# A nanobody against a Burkholderia GCN5 family acetyltransferase

A helical proline sat in the middle of the site, offering a nonpolar ring with a histidine, a leucine and an alanine nearby. The target was a GCN5 family acetyltransferase from the Burkholderia cepacia complex, and the binder was a nanobody (VHH). All structures and binding outcomes here were computed, not measured.

Target sequence: MHFRSAVVSDLASIEELLRINGLPTEGVAEHMTNFVVAEELSAVVGCGGIEYYDNFALIRSVAVAEHARGSGLGKSIVSHLLTACRAHAVQSVCLLTTTAEEYFAGLGFVRVARHEVPPSLLASSQFQGVCPGSATAMLMAL

Starting nanobody: QVQLQESGGGLVQAGGSLRLSCAASGSDISDKPMGWYRQAPGKQREFVAISHRGSTYYAGSVKGRFTISRDNAKNTVYLQMNSLEPEDTAVYYCNVLTGDEWYWGQGTQVTVSA

Predicted complex (target, then binder):
Amino acid sequence: MHFRSAVVSDLASIEELLRINGLPTEGVAEHMTNFVVAEELSAVVGCGGIEYYDNFALIRSVAVAEHARGSGLGKSIVSHLLTACRAHAVQSVCLLTTTAEEYFAGLGFVRVARHEVPPSLLASSQFQGVCPGSATAMLMAL
Amino acid sequence: QVQLQESGGGLVQAGGSLRLSCAASGSDISDKPMGWYRQAPGKQREFVAISHRGSTYYAGSVKGRFTISRDNAKNTVYLQMNSLEPEDTAVYYCNVLTGDEWYWGQGTQVTVSA
């Protein structure tokens, strides 16, 4: 398993992986330089991305291919993304989740109301209807 | 429930200024996130500015030229637009986040001529 920064040629693979996982692809191309891919035998089997807004970051689009699930790859992707956020010196990291709230709580994220999210992050299309309204917003100070 | 009405749009020459207003009714907006977005013909709606309780954030294309502000006594948010360029031509919308939903105004047209 090899983790690397995404390059322009990865866009199609990332978007396909997201579609198969039922995740939105809007904004991926725009934020492509802040995506990470996990490779196995030269195939993209996982991805995740970051959107930066002033001193804040939004983690998005964490996906793992079905055959690669159950090995902790999703957690490894999140770890790489958090390392990048720390290197970027952001104050806080935010995400939207429907299914992984307990996992992110264990990492130190706390549930917040959407109006408590730092205002710059509300500029993301993820908060403007791309992610479902039932998704929980979570925030962690770095 | 909450209703938003934009005003102040119009035709202006490049380099000019306009001030847009967004009057809210049906809900107090003083402690809620409010923003401005715009949509040019044939393009997707794009972010312009957002304000929430002392914090503001701007799209890079308008930073330094546009200012979002509020008058809570009038339940109104403003967008001061200076140094307008033809690329700023669009319908401008305000919105407010109440609960888990965004509510949108009907928009006001801004046209910047060369």

Numbering runs sequentially along each chain and follows no antibody scheme. Each step applied one or more swaps to the best nanobody so far, the baseline, and was compared with it.

At the outset, the nanobody's CDR2 covered that proline, target Pro119, while Pro33 in CDR1 rested on target His115 and Leu122. CDR3 reached from target Arg114 to Phe127 and Gln128. From the framework, Phe47 touched target Ala123 and Tyr37 hydrogen-bonded to target Gln128.

## The Phe127 region and the flanks of the site

Step 1, Trp102Phe in CDR3, gave a poorer predicted binder. The tryptophan had packed against target Gln128 and hydrogen-bonded to the backbone of target Phe127. Phenylalanine touched both residues but lacked the indole NH to make that bond, a likely reason for the decline. The nanobody's His52 also lost its bond to the target His115 backbone.

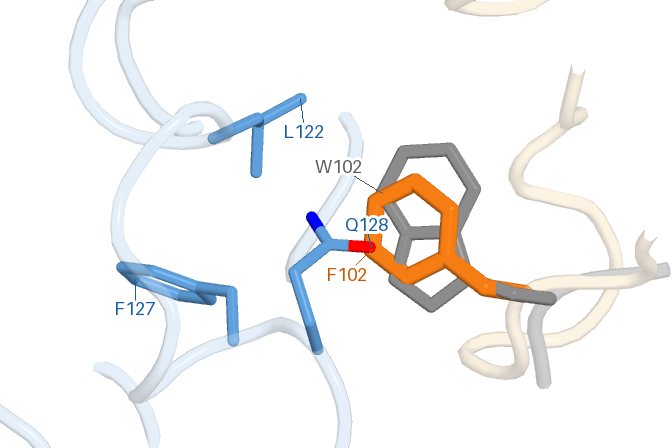
Trp102Phe, with the old side chain in gray, the new one in orange and target Leu122, Phe127 and Gln128 in blue. Dashes in these pictures mark polar contacts in a single prediction; the text follows the consensus of the predictions, so the two can differ.

In step 2, Ser55Asp + Tyr57Ala in CDR2, predicted affinity was much lower, and no reliable pose emerged. Ser55 had touched target Pro119, while Tyr57 had spanned target Tyr53, Asp54, Ser120 and Ala123. Alanine could hardly cover that surface, and the new aspartate may have been repelled by target Asp54.

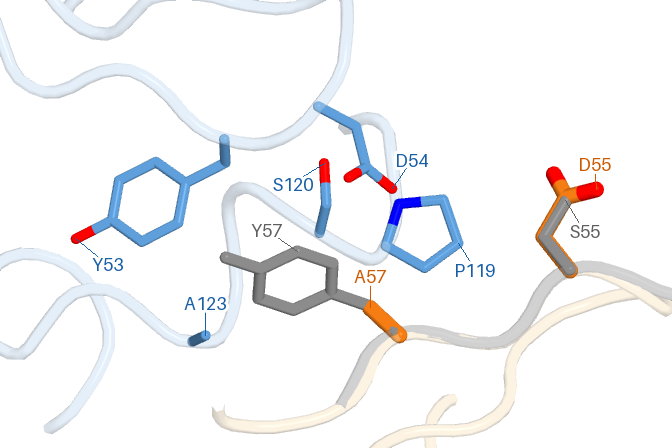
Ser55Asp + Tyr57Ala laid onto the earlier pose, with target Tyr53, Asp54, Pro119, Ser120 and Ala123.

Leu97Thr, step 3, was predicted to diminish binding sharply. This CDR3 leucine had packed on target Arg114, whose long side chain offers a nonpolar stretch below its charge. The variant could not be placed with confidence, perhaps because threonine was too short and polar to do the same.

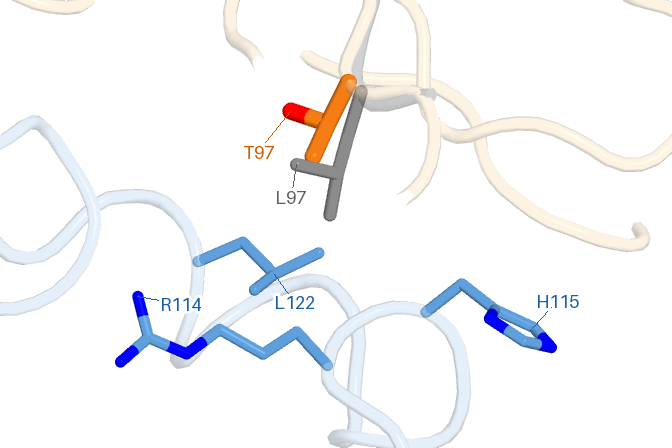
Leu97Thr laid onto the earlier pose, beside target Arg114, His115 and Leu122.

Step 4, Asp100Asn + Trp102Ser, produced a far poorer predicted binder with an uncertain pose. Asp100 in CDR3 had only grazed target Arg114, though its charge suited that neighbor. Serine removed the large ring that had met target Phe127 and Gln128. That looked the greater loss, but the swaps were not separated.

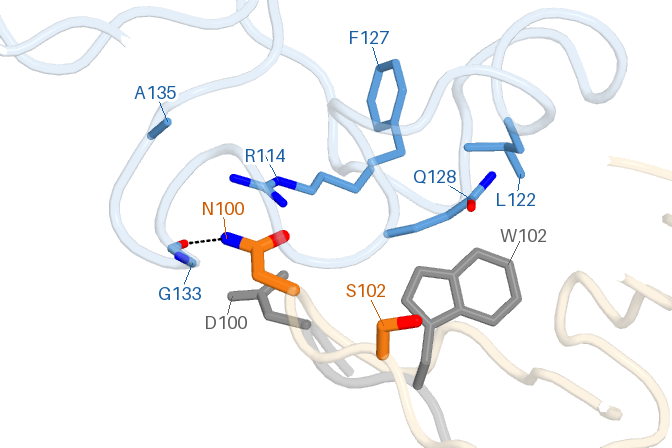
Asp100Asn + Trp102Ser near target Arg114, Leu122, Phe127 and Gln128.

With His52Gln + Trp102Leu in step 5, predicted affinity was again far lower and the pose unresolved. His52 in CDR2 had lain on target Pro119 and bonded to the target His115 backbone. Glutamine gave up that ring, and leucine could not replace the tryptophan's hydrogen bond, so either swap could have contributed.

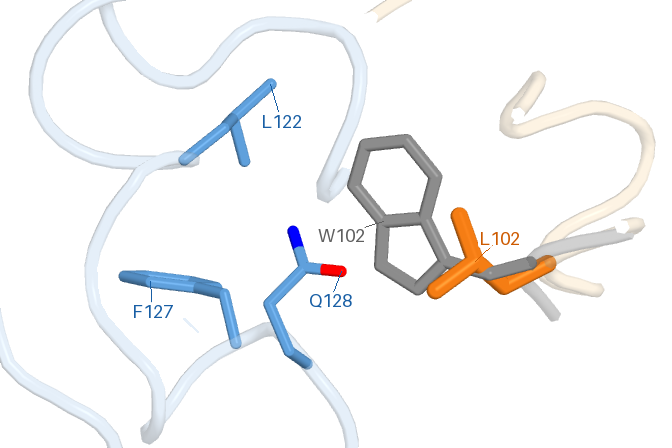
Trp102Leu laid onto the earlier pose, with target Leu122, Phe127 and Gln128.

## CDR3 position 98

Step 6, Thr98Glu, gave a better predicted binder and became the baseline. Neither threonine nor glutamate made a lasting contact with the target, so the contacts did not explain the gain. An effect on loop shape or on longer-range electrostatics was possible.

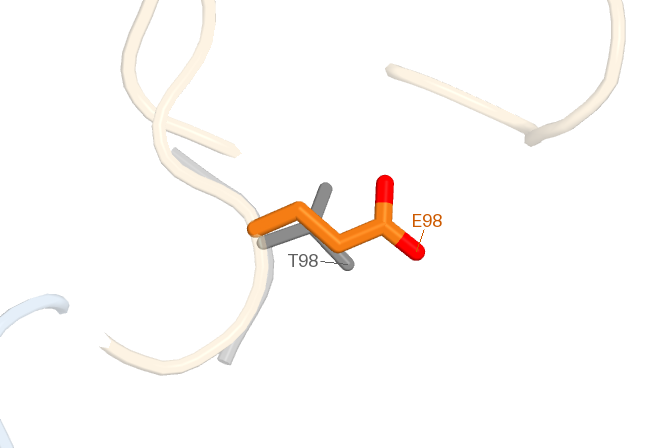
Thr98Glu, with no target residue close enough to be drawn.

## CDR2 and CDR1 along the target's helices

Tyr57Ile, step 7, was predicted to diminish binding severely and left no dependable pose. Tyrosine had bridged the target's Tyr53 and Asp54 and its helical Ser120 and Ala123. As a lone swap, this suggested that hydrophobicity was not enough and that the position needed tyrosine's reach, flat ring or hydroxyl.

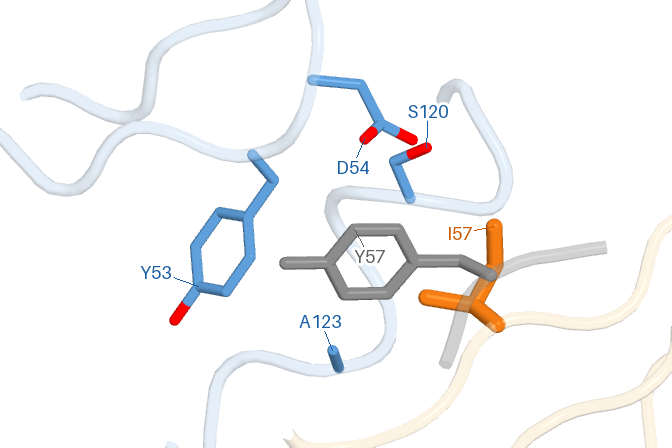
Tyr57Ile beside target Tyr53, Asp54, Ser120 and Ala123.

Step 8, Arg53Ser + Tyr57Phe, also made a much poorer predicted binder that could not be placed reliably. The nanobody's Arg53 had formed a salt bridge with target Glu116, which serine could not do. Phenylalanine kept the ring at 57 but dropped the hydroxyl. With both changed, the value of that hydroxyl remained unknown.

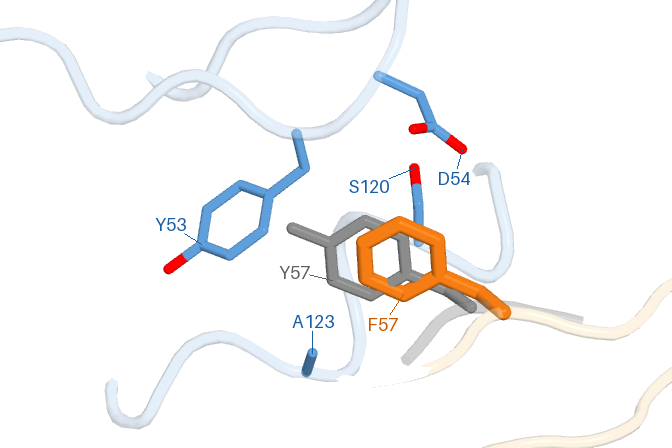
Tyr57Phe with target Tyr53, Asp54, Ser120 and Ala123.

Predicted affinity was far lower for Ile50Arg + Ser55Leu in step 9, and the nanobody adopted a different pose. Ile50 in CDR2 had packed on target Leu122, and Ser55 had brushed target Pro119. Arg50 instead bonded to the target Gly108 backbone and lay against Val110, while Leu55 found no stable partner. A long, charged side chain probably suited the original nonpolar patch badly.

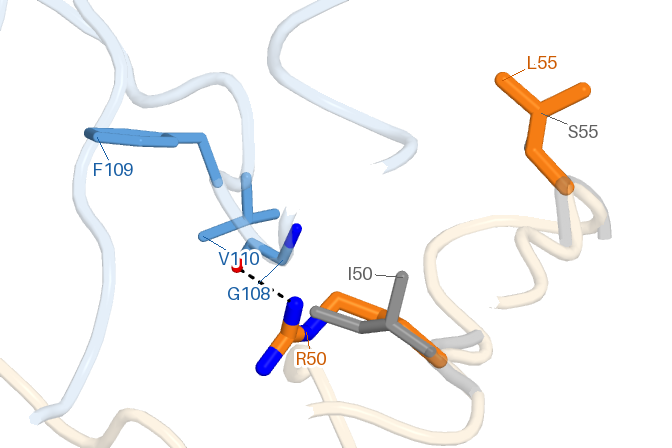
Ile50Arg + Ser55Leu with the old binder laid onto the new pose, near target Gly108, Phe109 and Val110.

Step 10, Lys32Tyr + Ser55Tyr, was predicted to boost binding, and both swaps joined Glu98 in the baseline. Lys32 in CDR1 had made no persistent contact, whereas Tyr32 packed on target His115. Tyr55 turned a marginal touch into packing on target Pro119 and Ser120 and a hydrogen bond to target Asp54. Aromatic rings pack well on histidine and proline, and a hydroxyl suits a carboxylate, so both swaps plausibly helped, though neither was tried alone.

Elsewhere, the nanobody's Leu97 gained contact with target Leu122, and the Gly99 backbone formed hydrogen bonds with target His115. The bonds from His52 to the target His115 backbone and from Asn95 to target Gln128 disappeared.

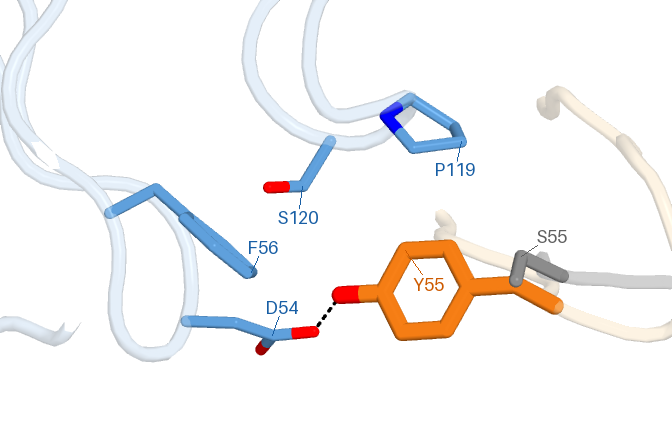
Ser55Tyr with target Asp54, Phe56, Pro119 and Ser120.

Ile50Pro, step 11, yielded a far poorer predicted binder with no trustworthy pose. In the new baseline, Ile50 lay against both target Pro119 and Leu122. Proline has less reach and no backbone NH, so it may have both loosened this packing and distorted the start of CDR2.

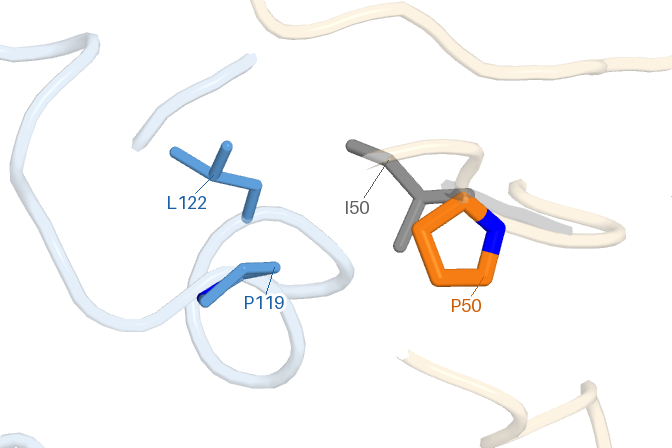
Ile50Pro laid onto the earlier pose, with target Pro119 and Leu122.

In step 12, Ile50Phe + Asp100Tyr, predicted affinity was much lower and the pose shifted. Phe50 left target Pro119 and Leu122 for Ala105, Gly108, Phe109 and Val110. Asp100 had by now packed on target Arg114 and bonded to its backbone, but Tyr100 lay along target Glu116 through Pro119. One or both rings may have been too bulky for the earlier arrangement.

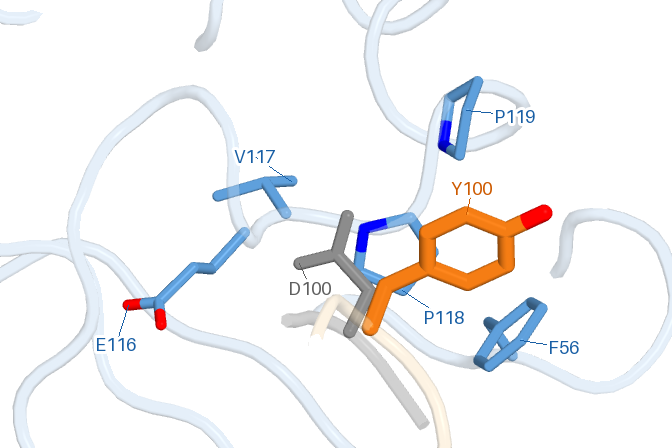
Asp100Tyr with the old binder laid onto the new pose, beside target Phe56, Glu116, Val117, Pro118 and Pro119.

## CDR3 at Arg114 and His115

Step 13, Tyr55Gln + Leu97Trp, was predicted to diminish binding greatly, and the pose became uncertain. Leu97 had nestled among target Arg114, His115 and Leu122, where tryptophan may not have fitted. Glutamine could in principle still bond to target Asp54, but had no ring to lay over target Pro119.

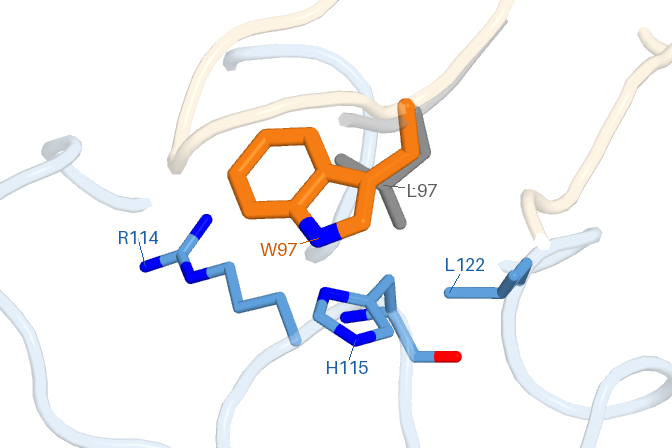
Leu97Trp laid onto the earlier pose, with target Arg114, His115 and Leu122.

Gly99Asp, step 14, left predicted affinity about the same and was not carried forward. The glycine's backbone had hydrogen-bonded to target His115, whereas aspartate made only a glancing contact with it. Those bonds were apparently dispensable, or their loss was offset by something the contacts did not show.

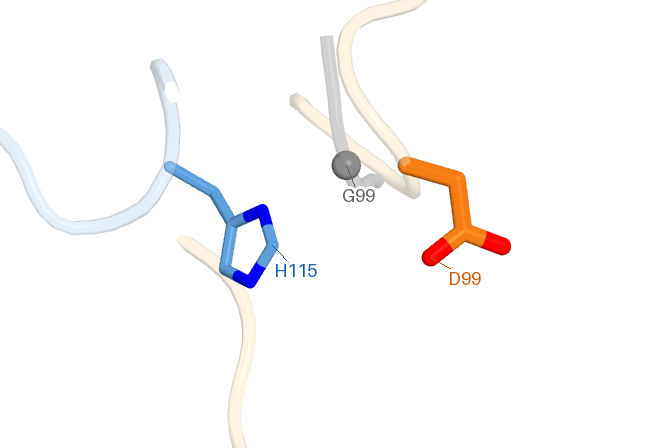
Gly99Asp beside target His115.

## Around Asp54, Pro119 and Leu122

Step 15, Pro33Val + Tyr55Leu, gave a much poorer predicted binder. Valine kept the proline's contacts with target His115 and Leu122. Leu55 still touched target Pro119 but lost Ser120 and the bond to Asp54. The nanobody's Tyr32 also left target His115, Leu97 left target Leu122, and the salt bridge from Arg53 to target Glu116 broke, although Asn95 regained its bond to target Gln128. The local losses pointed toward position 55, but removing the rigid proline could also have unsettled CDR1.

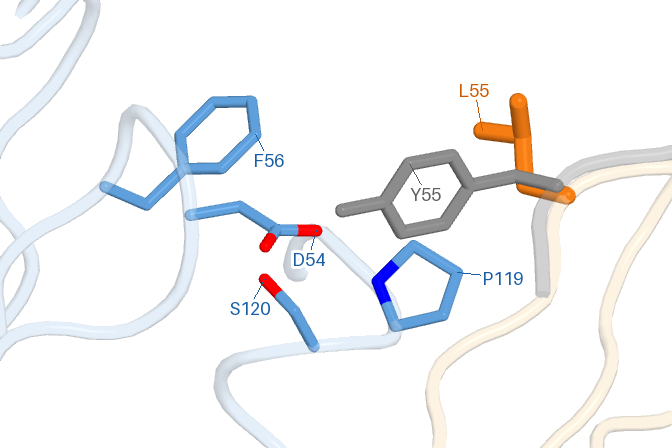
Tyr55Leu with target Asp54, Phe56, Pro119 and Ser120.

For Tyr57Met + Asp100Ser in step 16, predicted affinity was far lower, with the nanobody in another pose. Met57 touched target Ala105 and Gly106 in place of the tyrosine's patch around target Tyr53 and Ala123. Ser100 left target Arg114, bonded to the backbone of target Glu116 and Val117, and packed on Pro118. These new contacts evidently did not make up for the old ones.

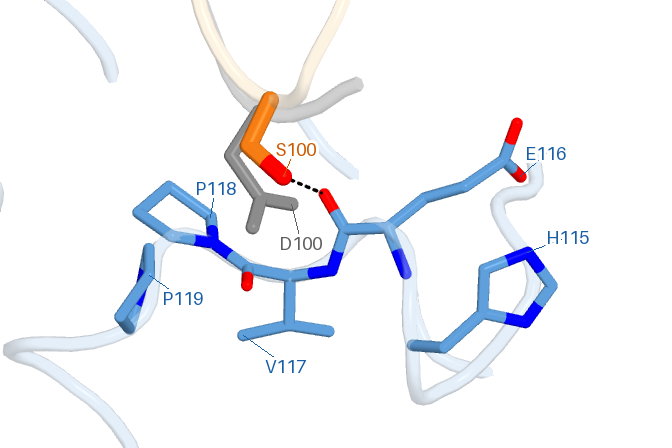
Asp100Ser with the old binder laid onto the new pose, along target His115 through Pro119.

Tyr55Lys + Tyr57Ser, step 17, was predicted to diminish binding heavily, and no convincing pose was found. The pair removed both CDR2 tyrosines, which had covered target Tyr53, Asp54, Pro119, Ser120 and Ala123. Lysine might have paired with Asp54, but that prospect seemingly could not replace so much ring surface.

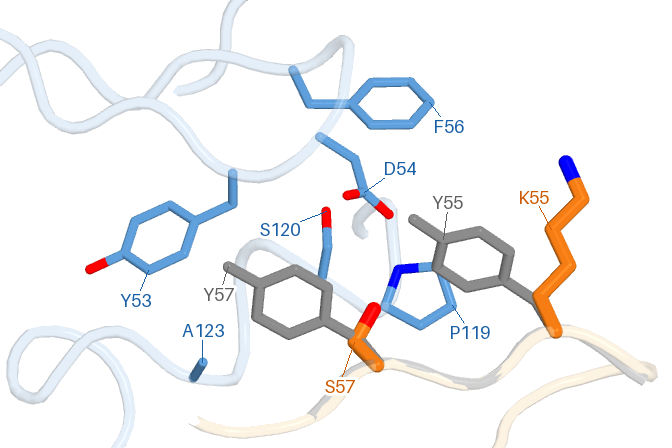
Tyr55Lys + Tyr57Ser laid onto the earlier pose, with target Tyr53, Asp54, Pro119, Ser120 and Ala123.

Step 18, Ile50Leu, resulted in a far poorer predicted binder. Leucine kept the contact with target Pro119 but lost target Leu122. Since the two side chains match in size and hydrophobicity, the position of the branch probably mattered.

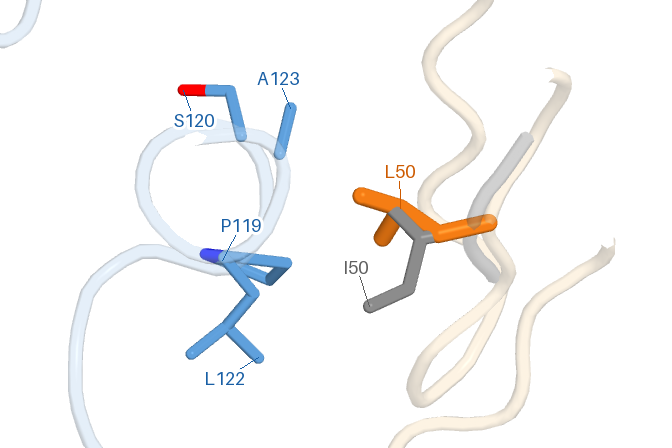
Ile50Leu with target Pro119, Ser120, Leu122 and Ala123.

## The interface as a whole

The best design was the baseline from step 10, carrying Lys32Tyr + Ser55Tyr + Thr98Glu. It was a far better predicted binder than the starting nanobody, with a confidently modelled interface.

Final nanobody: QVQLQESGGGLVQAGGSLRLSCAASGSDISDYPMGWYRQAPGKQREFVAISHRGYTYYAGSVKGRFTISRDNAKNTVYLQMNSLEPEDTAVYYCNVLEGDEWYWGQGTQVTVSA

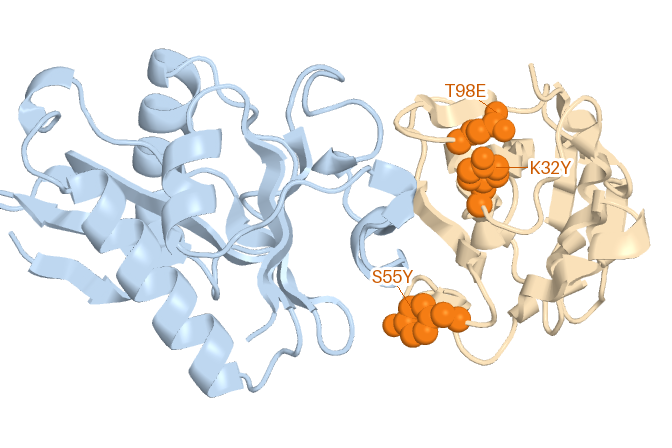
The final complex, with the target in pale blue, the nanobody in pale orange and side chains that differ from the start as orange spheres.

The predictions favored close nonpolar packing on the target's His115, Pro119 and Leu122, edged by polar contacts. Lone swaps gave the firmest evidence for which nanobody positions carried the interface. Position 50 favored isoleucine against Pro119 and Leu122, and position 57 favored tyrosine across the target's Tyr53, Asp54, Ser120 and Ala123. Position 97 favored leucine beside target Arg114, and position 102 favored tryptophan, with its hydrogen bond to the target Phe127 backbone.

The predictions also favored Tyr32 and Tyr55 as a pair, placing rings on target His115 and Pro119 and a hydrogen bond on target Asp54. Glu98 was favored without a direct contact, and position 99 tolerated aspartate. The nanobody's Pro33, His52, Arg53 and Asp100 were changed only alongside other swaps, so the case for keeping them was less certain.

The changes to avoid, on these predictions, were replacing Tyr57 or Trp102, removing the ring from Tyr55, shrinking Leu97 and reshaping Ile50, even to a side chain as similar as leucine.